Binder variants against tRNA(adenine(34)) deaminase

The target was tRNA(adenine(34)) deaminase, or possibly one domain of it.

Target sequence: MADAVVWLRQALELARENAVKGGRPFGAVVVKDGKVIATGVNEILKTNDPTSHAELNAIRQASTVLGTPRLNGCAIYASGQPCPMCLAAIHMSGITSVTYAYSNAEGEPFGLSSAAVYDQLARPLSEQSISARHLPLRFEDGEELYALWKRSTI

Starting minibinder sequence: SLEALEKESNALLAEILGLFAERNKIVRDNGLSKKEVRAVYIAISAKMDAVDAKSTEVVKEYFKLKAQ

Co-folded model of the target and the binder:
């Protein structure tokens, strides 16, 4: 637990530094075997990239440092509760350990909560505010796309 | 060697933590409201960025070698 406090404090320091520089107050640290693999801050305002969240940036950098999309054995420490996008990235990367300091409830008075997105994602796809439509289009020549891909793999 | 890379990584981590402590002392003693204090805070942060870059290279080499 003492190590977790060190890493979480680093995420908080990143968040504060980002805020001092005019950014949103979010930082994240990815750790493996007691070593900081990667860090990230929210860069939405700097880059105009709506996906440039601290956790996602840290995950991208960690995958580059390790040379693999599989981050099994890593832990992530975030200044704030991961938004649904970042939580999905955490799942897909194989990270199973997340520690955060500020909850969505604590961020809500400052406009820093992702709770509304969590609410949407808990609904069936057809009931979400996003209009999603399944049109099962296929190539006319009968070539099955996923079968093609499967054939090229061992 | 893995031992040499681990020692270097630990030394760089210790340097980062020392810079955090220095930066935190500036904030504790002065707050962040004054322009001059924010400038010192940012200058220490730049030093941390340089050490962090070295640490990333060492950690990358460590995991590359460990995977062999």
């Amino acid at each position: 637990m003492a190590d977790a406090v060190v890493w979480l404090r680093q995420a908080l320091e990143l968040a504060r530094e980002n805020a001092v520089k005019g950014g949103r107050p979010f930082g994240a640290v990815v750790v493996k075997d007691g070593k900081v693999i990667a860090t990230g801050v929210n860069e939405i305002l700097k880059t105009n990239d709506p996906t440039s969240h601290a956790e996602l940036n840290a995950i991208r950098q960690a995958s580059t440092v390790l040379g693999t999309p599989r981050l099994n054995g890593c832990a992530i420490y975030a200044s704030g509760q991961p938004c649904p996008m970042c939580l999905a990235a955490i799942h897909m990367s194989g990270i199973t350990s997340v520690t955060y300091a500020y909850s969505n409830a604590e961020g809500e008075p400052f406009g820093l909560s992702s709770a509304a997105v969590y609410d949407q994602l808990a609904r069936p796809l057809s009931e979400q505010s996003i209009s999603a439509r399944h049109l099962p289009l296929r190539f006319e020549d009968g070539e099955e796309l996923y079968a093609l891909w499967k054939r090229s793999t061992i | 060697s893995l031992e040499a890379l681990e020692k270097e990584s630990n030394a760089l981590l210790a340097e980062i933590l020392g810079l955090f402590a220095e930066r935190n002392k500036i904030v504790r003693d002065n707050g962040l409201s004054k322009k001059e204090v924010r400038a010192v805070y940012i200058a220490i942060s730049a030093k941390m960025d340089a050490v962090d870059a070295k640490s990333t290279e060492v950690v990358k080499e460590y995991f590359k070698l460990k995977a062999q």

All structures and effects on binding below were computed rather than measured, with each outcome reflecting how a structure prediction model rated the interface.

1. The first mutant had asparagine in place of Ser45 and leucine in place of Val59, both on the binder's second helix. It was predicted to bind far worse than the starting design. Ser45 had rested against the target's Glu17, and Val59 against its Ile37. Both replacements added bulk, but the mutant could not be placed reliably on the target, so the cause remained unclear.

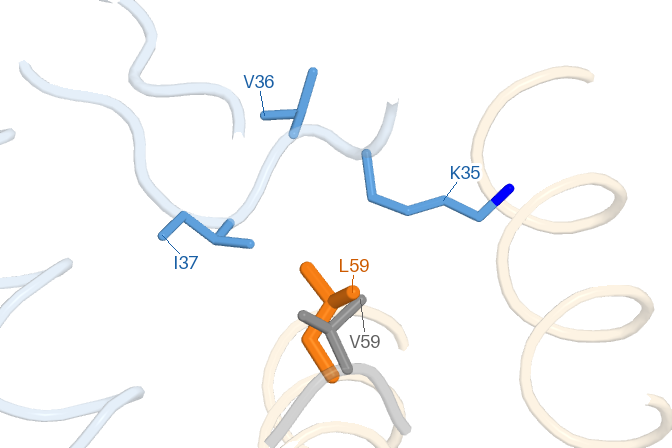
Leucine (orange) in place of the binder's Val59 (gray), with target Lys35, Val36 and Ile37 in blue. Only one of the repeated predictions is pictured each time, with dashes for its possible hydrogen bonds; only those that persist from model to model count as bonds in the text.

2. Arginine went in place of Tyr41 and glutamate in place of Phe63, again on the second helix. The predicted effect was strongly negative. Tyr41 had hydrogen-bonded to target Arg16 and lain against Glu17 and Val20, while Phe63 had nestled among target Lys32, Asp33, Lys35, Ile37 and Leu66. No dependable complex emerged. A carboxylate probably suited that partly greasy patch poorly, though either lost ring could have mattered.

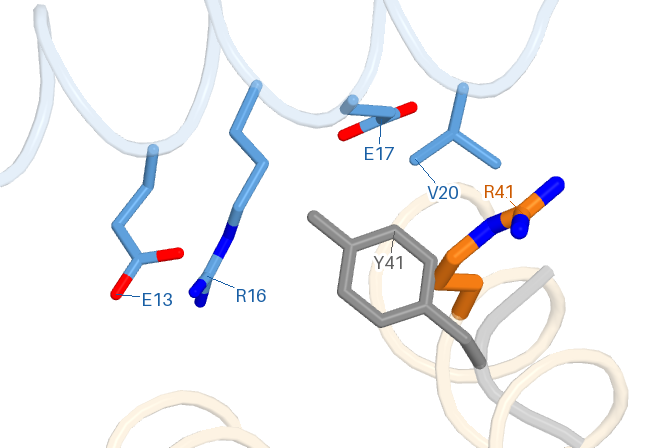
Arginine in place of Tyr41, overlaid on the earlier design's pose, with target Glu13, Arg16, Glu17 and Val20.

3. With lysine in place of Asn24 on the first helix and valine in place of Lys60 on the second, this mutant was far inferior to the start by the score. Asn24 had hydrogen-bonded to target Glu13 and Arg16, whereas Lys60 had only grazed target Val65. The new binding arrangement was uncertain. An amide can both donate and accept hydrogen bonds, but charged lysine only donates and may have repelled Arg16.

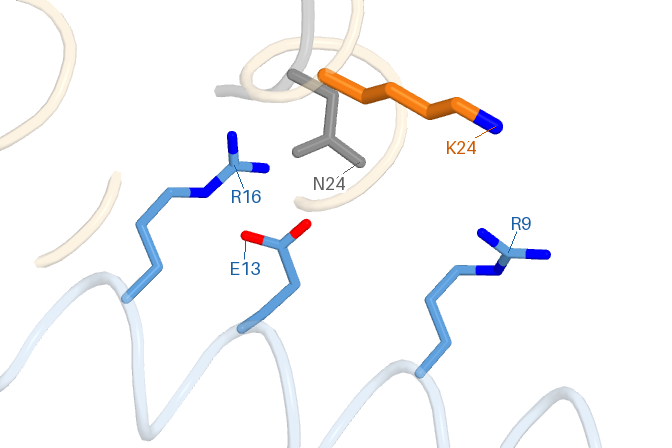
Lysine in place of Asn24, with target Arg9, Glu13 and Arg16.

4. Threonine in place of Ile16 on the first helix was paired with asparagine in place of Phe63. The mutant was predicted to bind worse than the start. Ile16 had made only marginal contact with target Gln10, so removing the ring from the patch around target Ile37 and Leu66 seemed the likelier cause. There was no trustworthy model of the complex to check this against.

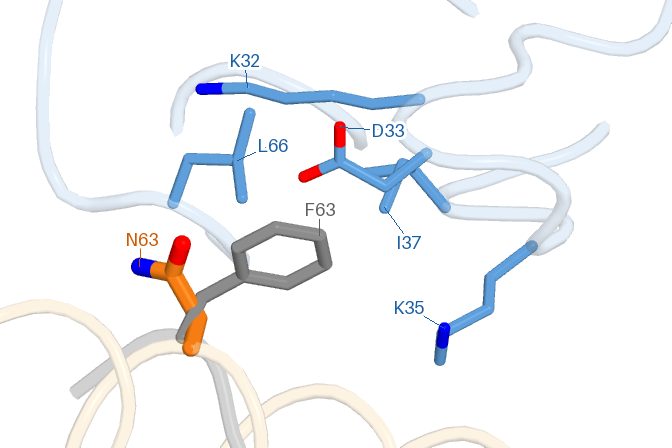
Asparagine in place of Phe63, with target Lys32, Asp33, Lys35, Ile37 and Leu66.

5. The next mutant carried glutamine in place of Leu13 on the first helix and asparagine in place of Ser45. It was predicted to bind far better and became the best design so far, with both mutations carried forward. Gln13 kept leucine's contact with target Trp7, reached Val36 and hydrogen-bonded to Gln10, which a leucine side chain cannot do. Asn45 stayed against target Glu17 and added a hydrogen bond to it. Elsewhere, binder Arg38 settled against target Lys21, binder Ile42 left target Val20, and binder Asp49 no longer sat near the like charge of Glu17. Better polar pairing plausibly helped, but neither mutation was tested alone.

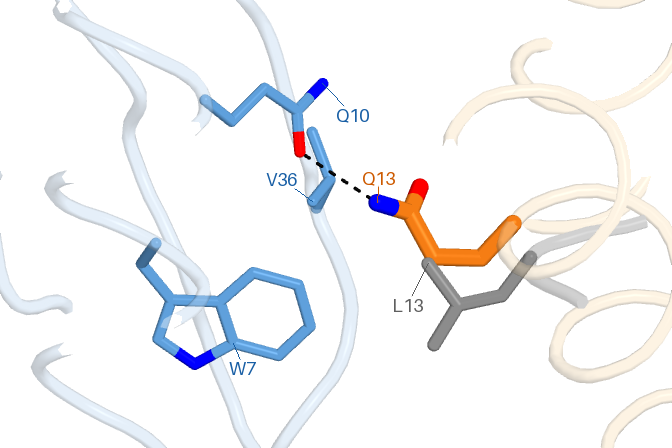
Glutamine in place of Leu13, with target Trp7, Gln10 and Val36.

6. Methionine was put in place of Glu6 on the first helix and valine in place of Arg38 on the second. Against the best design so far, the predicted effect was strongly negative. Glu6 had formed a salt bridge with target Lys35, and Arg38 had hydrogen-bonded to the backbone of target Val20 and Lys21. Neither nonpolar replacement could supply those interactions, which may explain why the mutant found no convincing position on the target.

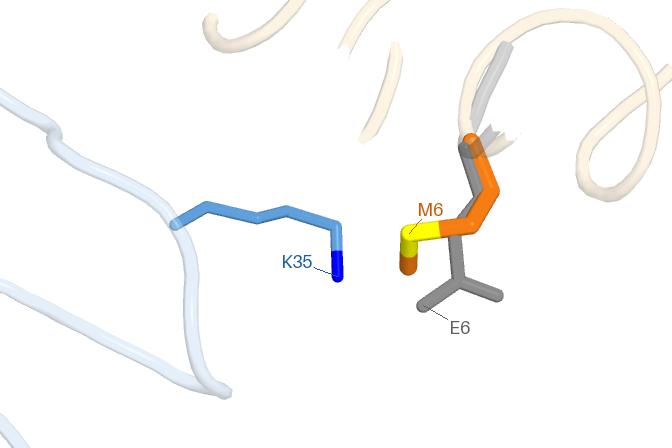
Methionine in place of Glu6, overlaid on the earlier design's pose, with target Lys35.

7. Aspartate in place of Glu6 came with arginine in place of Met48 on the second helix. This mutant was superior by the score, and both mutations were kept. The shorter Asp6 preserved the salt bridge to target Lys35 but gave up the packing against it. Met48 had lacked a consistent partner, whereas Arg48 formed a salt bridge with target Glu17, a plausible source of the gain. The contacts also shifted elsewhere: binder Asn10 bonded to target Lys35, binder Leu17 met target Gln10, and binder Phe20 traded Gln10 for Leu14. The binder's Arg38 and Tyr41 lost their packing against target Lys21 and Glu17, respectively.

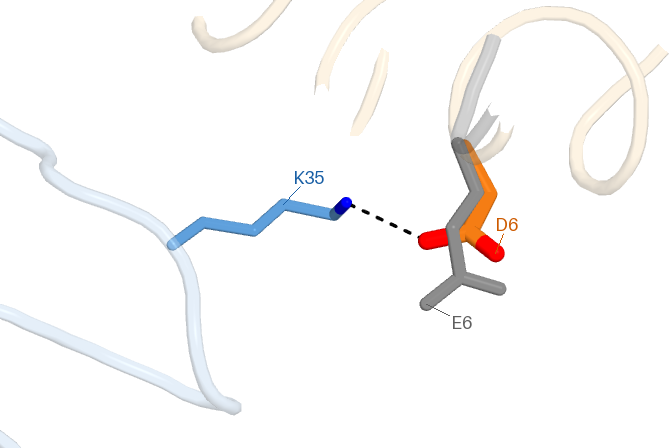
Aspartate in place of Glu6, with target Lys35.

8. A mutant with tyrosine in place of Asn24 and histidine in place of Lys66, near the end of the second helix, was predicted to bind far worse than the best design so far. Asn24 had hydrogen-bonded to target Glu13, and Lys66 had formed a salt bridge with target Asp33. The modelled complex was too uncertain to interpret. Tyrosine may have been too large, and a mostly neutral histidine would be a weak partner for aspartate.

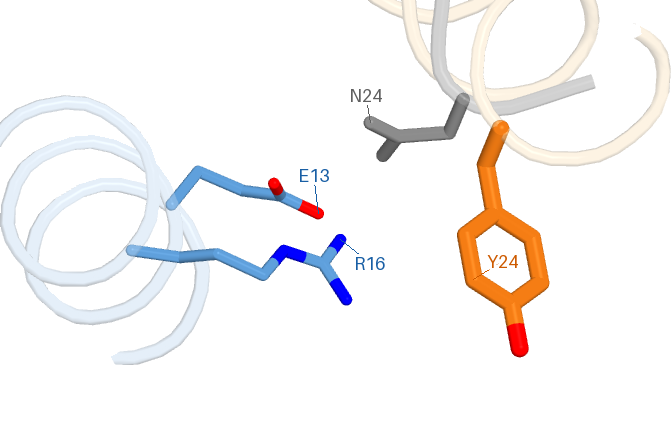
Tyrosine in place of Asn24, overlaid on the earlier design's pose, with target Glu13 and Arg16.

9. Serine returned in place of Asn45, and glutamate went in place of Asp49, one helical turn away. The predicted effect was strongly positive, making this the best design so far. Asn45 had by then only brushed target Glu17, whereas Ser45 fitted against both Glu17 and Lys21 and hydrogen-bonded to each. Asp49 had made no lasting contact, but the longer Glu49 formed a salt bridge with target Lys21. Binder Tyr41 also gained a hydrogen bond and packing with target Arg16. Together these gains apparently outweighed two like-charge approaches, binder Glu49 to target Glu17 and binder Arg23 to target Arg16.

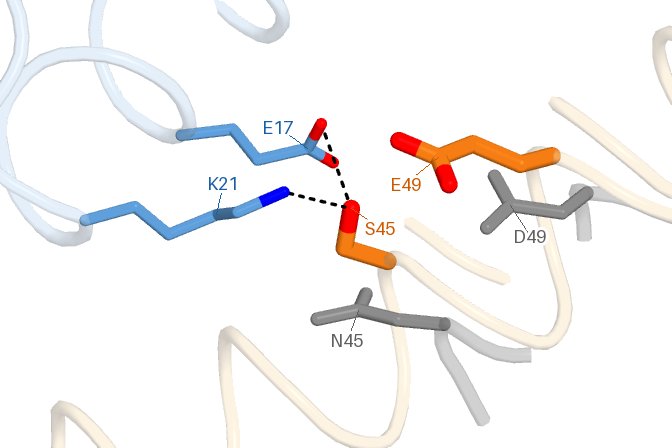
Serine in place of Asn45 and glutamate in place of Asp49, with target Glu17 and Lys21.

10. Tryptophan in place of Asn24 and tyrosine in place of Arg38 gave a mutant inferior by the score to the best design so far. Trp24 only skimmed target Arg16, where asparagine had bonded to both Glu13 and Arg16. Tyr38 lay against target Val20 but lacked arginine's hydrogen bond to the Lys21 backbone. The rings seemingly offered too little in exchange for those polar contacts.

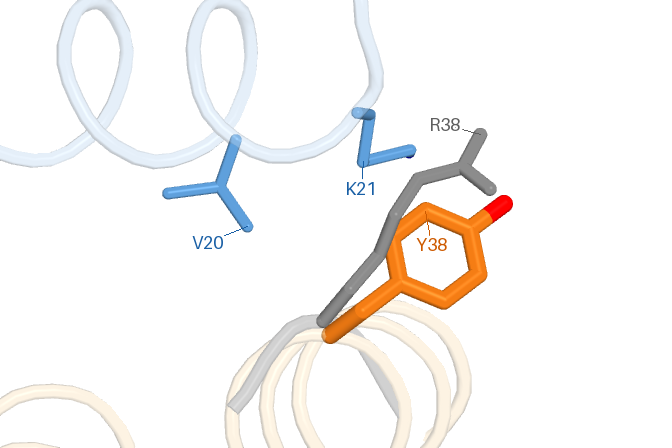
Tyrosine in place of Arg38, with target Val20 and Lys21.

11. Valine was placed at Ala11 on the first helix, with isoleucine in place of Arg38. Predicted binding was essentially unchanged, and neither mutation was kept. Position 11 had no regular target contact with either side chain. Ile38 lost the bond to the target's Lys21 backbone and scarcely reached Val20, suggesting that this bond was dispensable and that Trp24 had been the larger problem in the previous mutant.

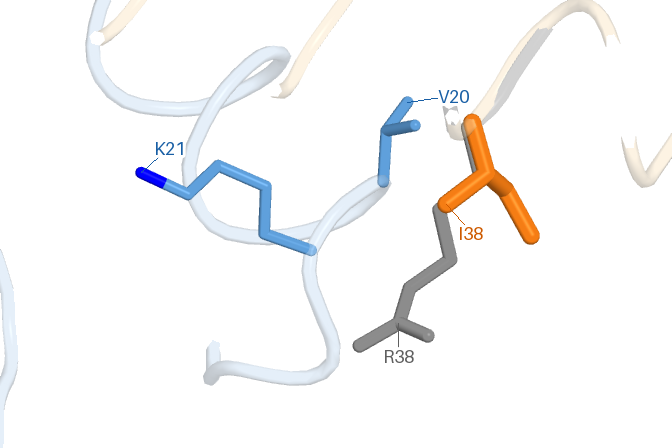
Isoleucine in place of Arg38, with target Val20 and Lys21.

12. The first helix received aspartate in place of Ser9 and phenylalanine in place of Gln13. This mutant was predicted to bind far worse than the best design so far. Asp9 kept little of serine's contact with target Lys35, despite the complementary charge. Phe13 touched target Val6 and Val36 but could not make glutamine's hydrogen bond to Gln10. Binder Asn10, Leu17 and Phe20 also lost their contacts with target Lys35, Gln10 and Leu14, respectively, so the helix may have seated differently.

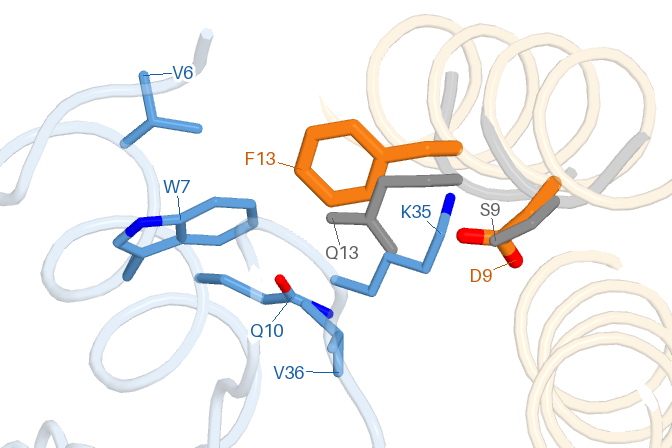
Phenylalanine in place of Gln13 and aspartate in place of Ser9, with target Val6, Trp7, Gln10, Lys35 and Val36.

13. With threonine in place of Gln13 and lysine in place of Phe20, both on the first helix, the predicted effect was strongly negative. Thr13, probably too short, lost glutamine's contacts with target Gln10 and Val36. Phe20 had covered target Glu13 and Leu14, whereas Lys20 merely grazed Gln10 and Glu13, so a positive charge appeared no substitute for the ring's broad surface. Binder Ser9, Asn10 and Leu17 lost contacts too.

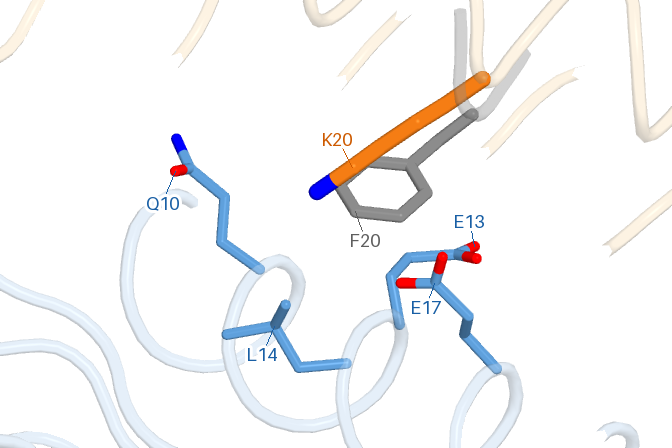
Lysine in place of Phe20, with target Gln10, Glu13, Leu14 and Glu17.

14. Leucine in place of Arg23 on the first helix accompanied valine in place of Tyr41. By the score, the mutant was inferior to the best design so far. Arg23 had formed salt bridges with target Glu13 and Glu17, while Leu23 found no stable partner. Val41 still lay against target Glu17 and Val20 but lost tyrosine's hydrogen bond and packing with Arg16. The missing polar interactions probably cost more than was gained by removing a positive charge near Arg16.

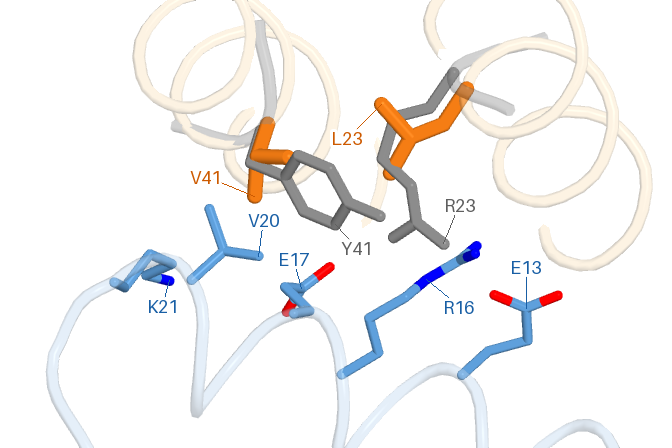
Valine in place of Tyr41 and leucine in place of Arg23, with target Glu13, Arg16, Glu17, Val20 and Lys21.

15. This mutant had leucine in place of Asp6 and glutamate in place of Phe63. It was predicted to bind far worse than the best design so far. Leucine could not maintain the salt bridge to target Lys35, and glutamate would bring a negative charge beside target Asp33 and the nonpolar Ile37 and Leu66. Both changes plausibly weakened the same end of the interface, although no reliable bound structure was obtained.

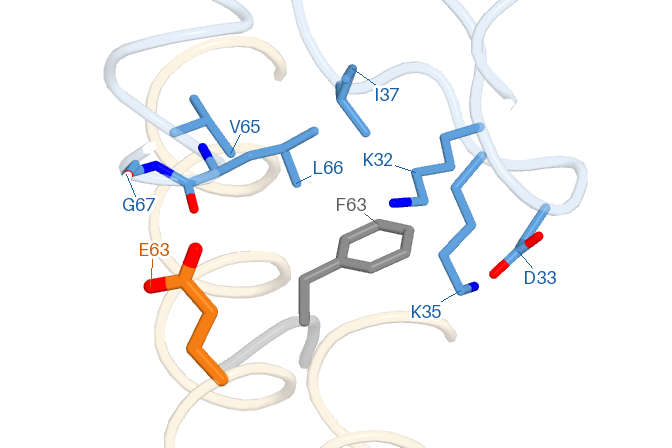
Glutamate in place of Phe63, overlaid on the earlier design's pose, with target residues including Asp33, Lys35, Ile37 and Leu66.

16. Isoleucine in place of Val59 and asparagine in place of Phe63 left the mutant far inferior by the score. Ile59 retained the contact with target Ile37 and added Lys35. Asn63 touched only Leu66 of the target patch that phenylalanine had filled, and binder Phe20 came away from target Leu14. The small amide at position 63 was the likelier cause, consistent with the earlier mutants lacking that ring.

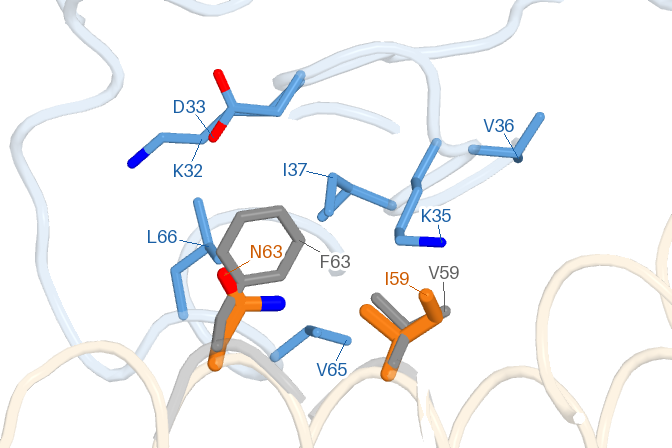
Asparagine in place of Phe63 and isoleucine in place of Val59, with target residues including Lys35, Ile37 and Leu66.

17. Tyrosine went in place of Ser9 and leucine in place of Val59. The predicted effect was about neutral, and the best design so far was retained. Tyr9 stayed against target Lys35 and hydrogen-bonded to the Val36 backbone, while Leu59 reached target Lys35 as well as Ile37. These gains may have been offset as binder Asn10 and Phe63 lost contact with Lys35, and binder Gln13 with Val36. Leu59 was thus tolerated here, as Asn45 had been earlier, leaving the first mutant's result unexplained.

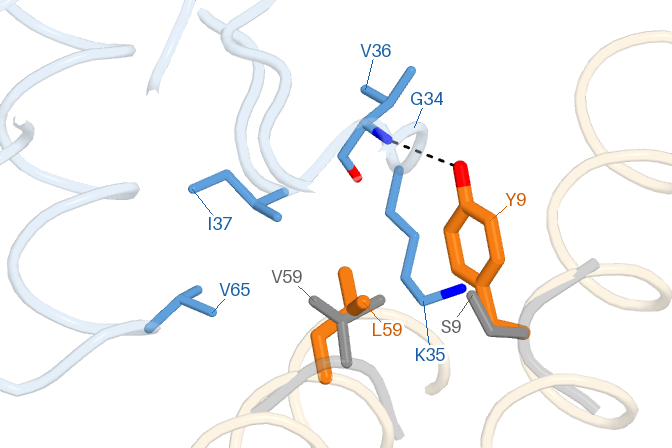
Leucine in place of Val59 and tyrosine in place of Ser9, with target Gly34, Lys35, Val36, Ile37 and Val65.

18. Carrying leucine in place of Ile16 and tyrosine in place of Arg23, this mutant was predicted to bind far worse than the best design so far. Position 16 only brushed target Gln10 before and after. Tyr23 made no persistent contact, so the lost salt bridges to target Glu13 and Glu17 were the likeliest explanation. Binder Tyr41 and Phe63 also lost packing against target Arg16 and Lys35, respectively.

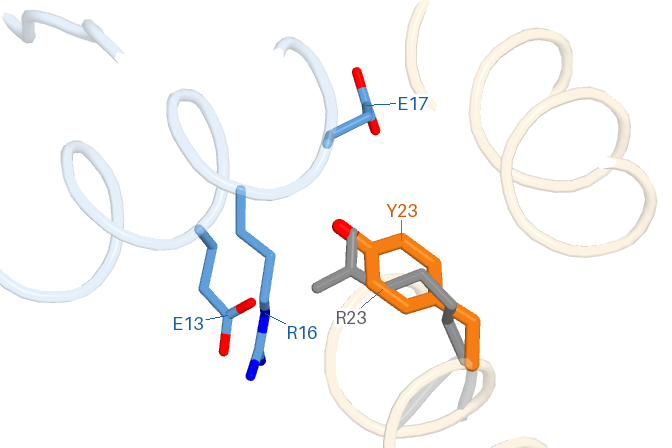
Tyrosine in place of Arg23, with target Glu13, Arg16 and Glu17.

The best design overall was the ninth mutant, which was predicted to bind far better than the start and had a confidently modelled interface. It carried aspartate in place of Glu6, glutamine in place of Leu13, arginine in place of Met48 and glutamate in place of Asp49, with position 45 back at serine.

Final sequence: SLEALDKESNALQAEILGLFAERNKIVRDNGLSKKEVRAVYIAISAKREAVDAKSTEVVKEYFKLKAQ

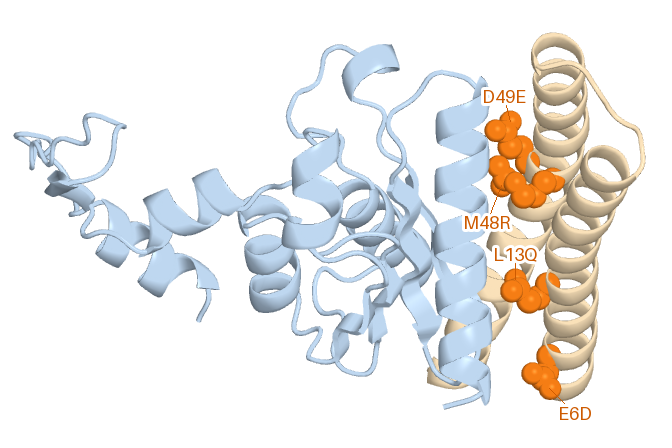
The whole final complex, with the target pale blue, the binder pale orange and side chains that differ from the start as orange spheres.

Along the target helix from Gln10 to Lys21, the predictions favored matched charges and hydrogen bonds. On the binder's first helix, that meant a long amide at position 13 for target Gln10, arginine at 23 for Glu13 and Glu17, and a compact amide at 24 for Glu13 and Arg16, alongside an aromatic ring at 20 over Glu13 and Leu14. On the second helix, they favored tyrosine at 41 for target Arg16, arginine at 48 for Glu17, and a small hydroxyl at 45 combined with glutamate at 49 to engage Lys21.

Around the target's strands, the predictions favored phenylalanine at binder position 63 against target Ile37 and Leu66, an aliphatic side chain at 59, an acid at 6 for target Lys35, and lysine at 66 for target Asp33. Binder positions 9, 11, 38 and 59 tolerated some substitutions without predicted gain. The predictions argued against polar replacements for the binder's Phe20 or Phe63, large side chains at 24, and uncharged ones at 6 or 23. Because every mutant changed two residues, these preferences for single positions remained inferences.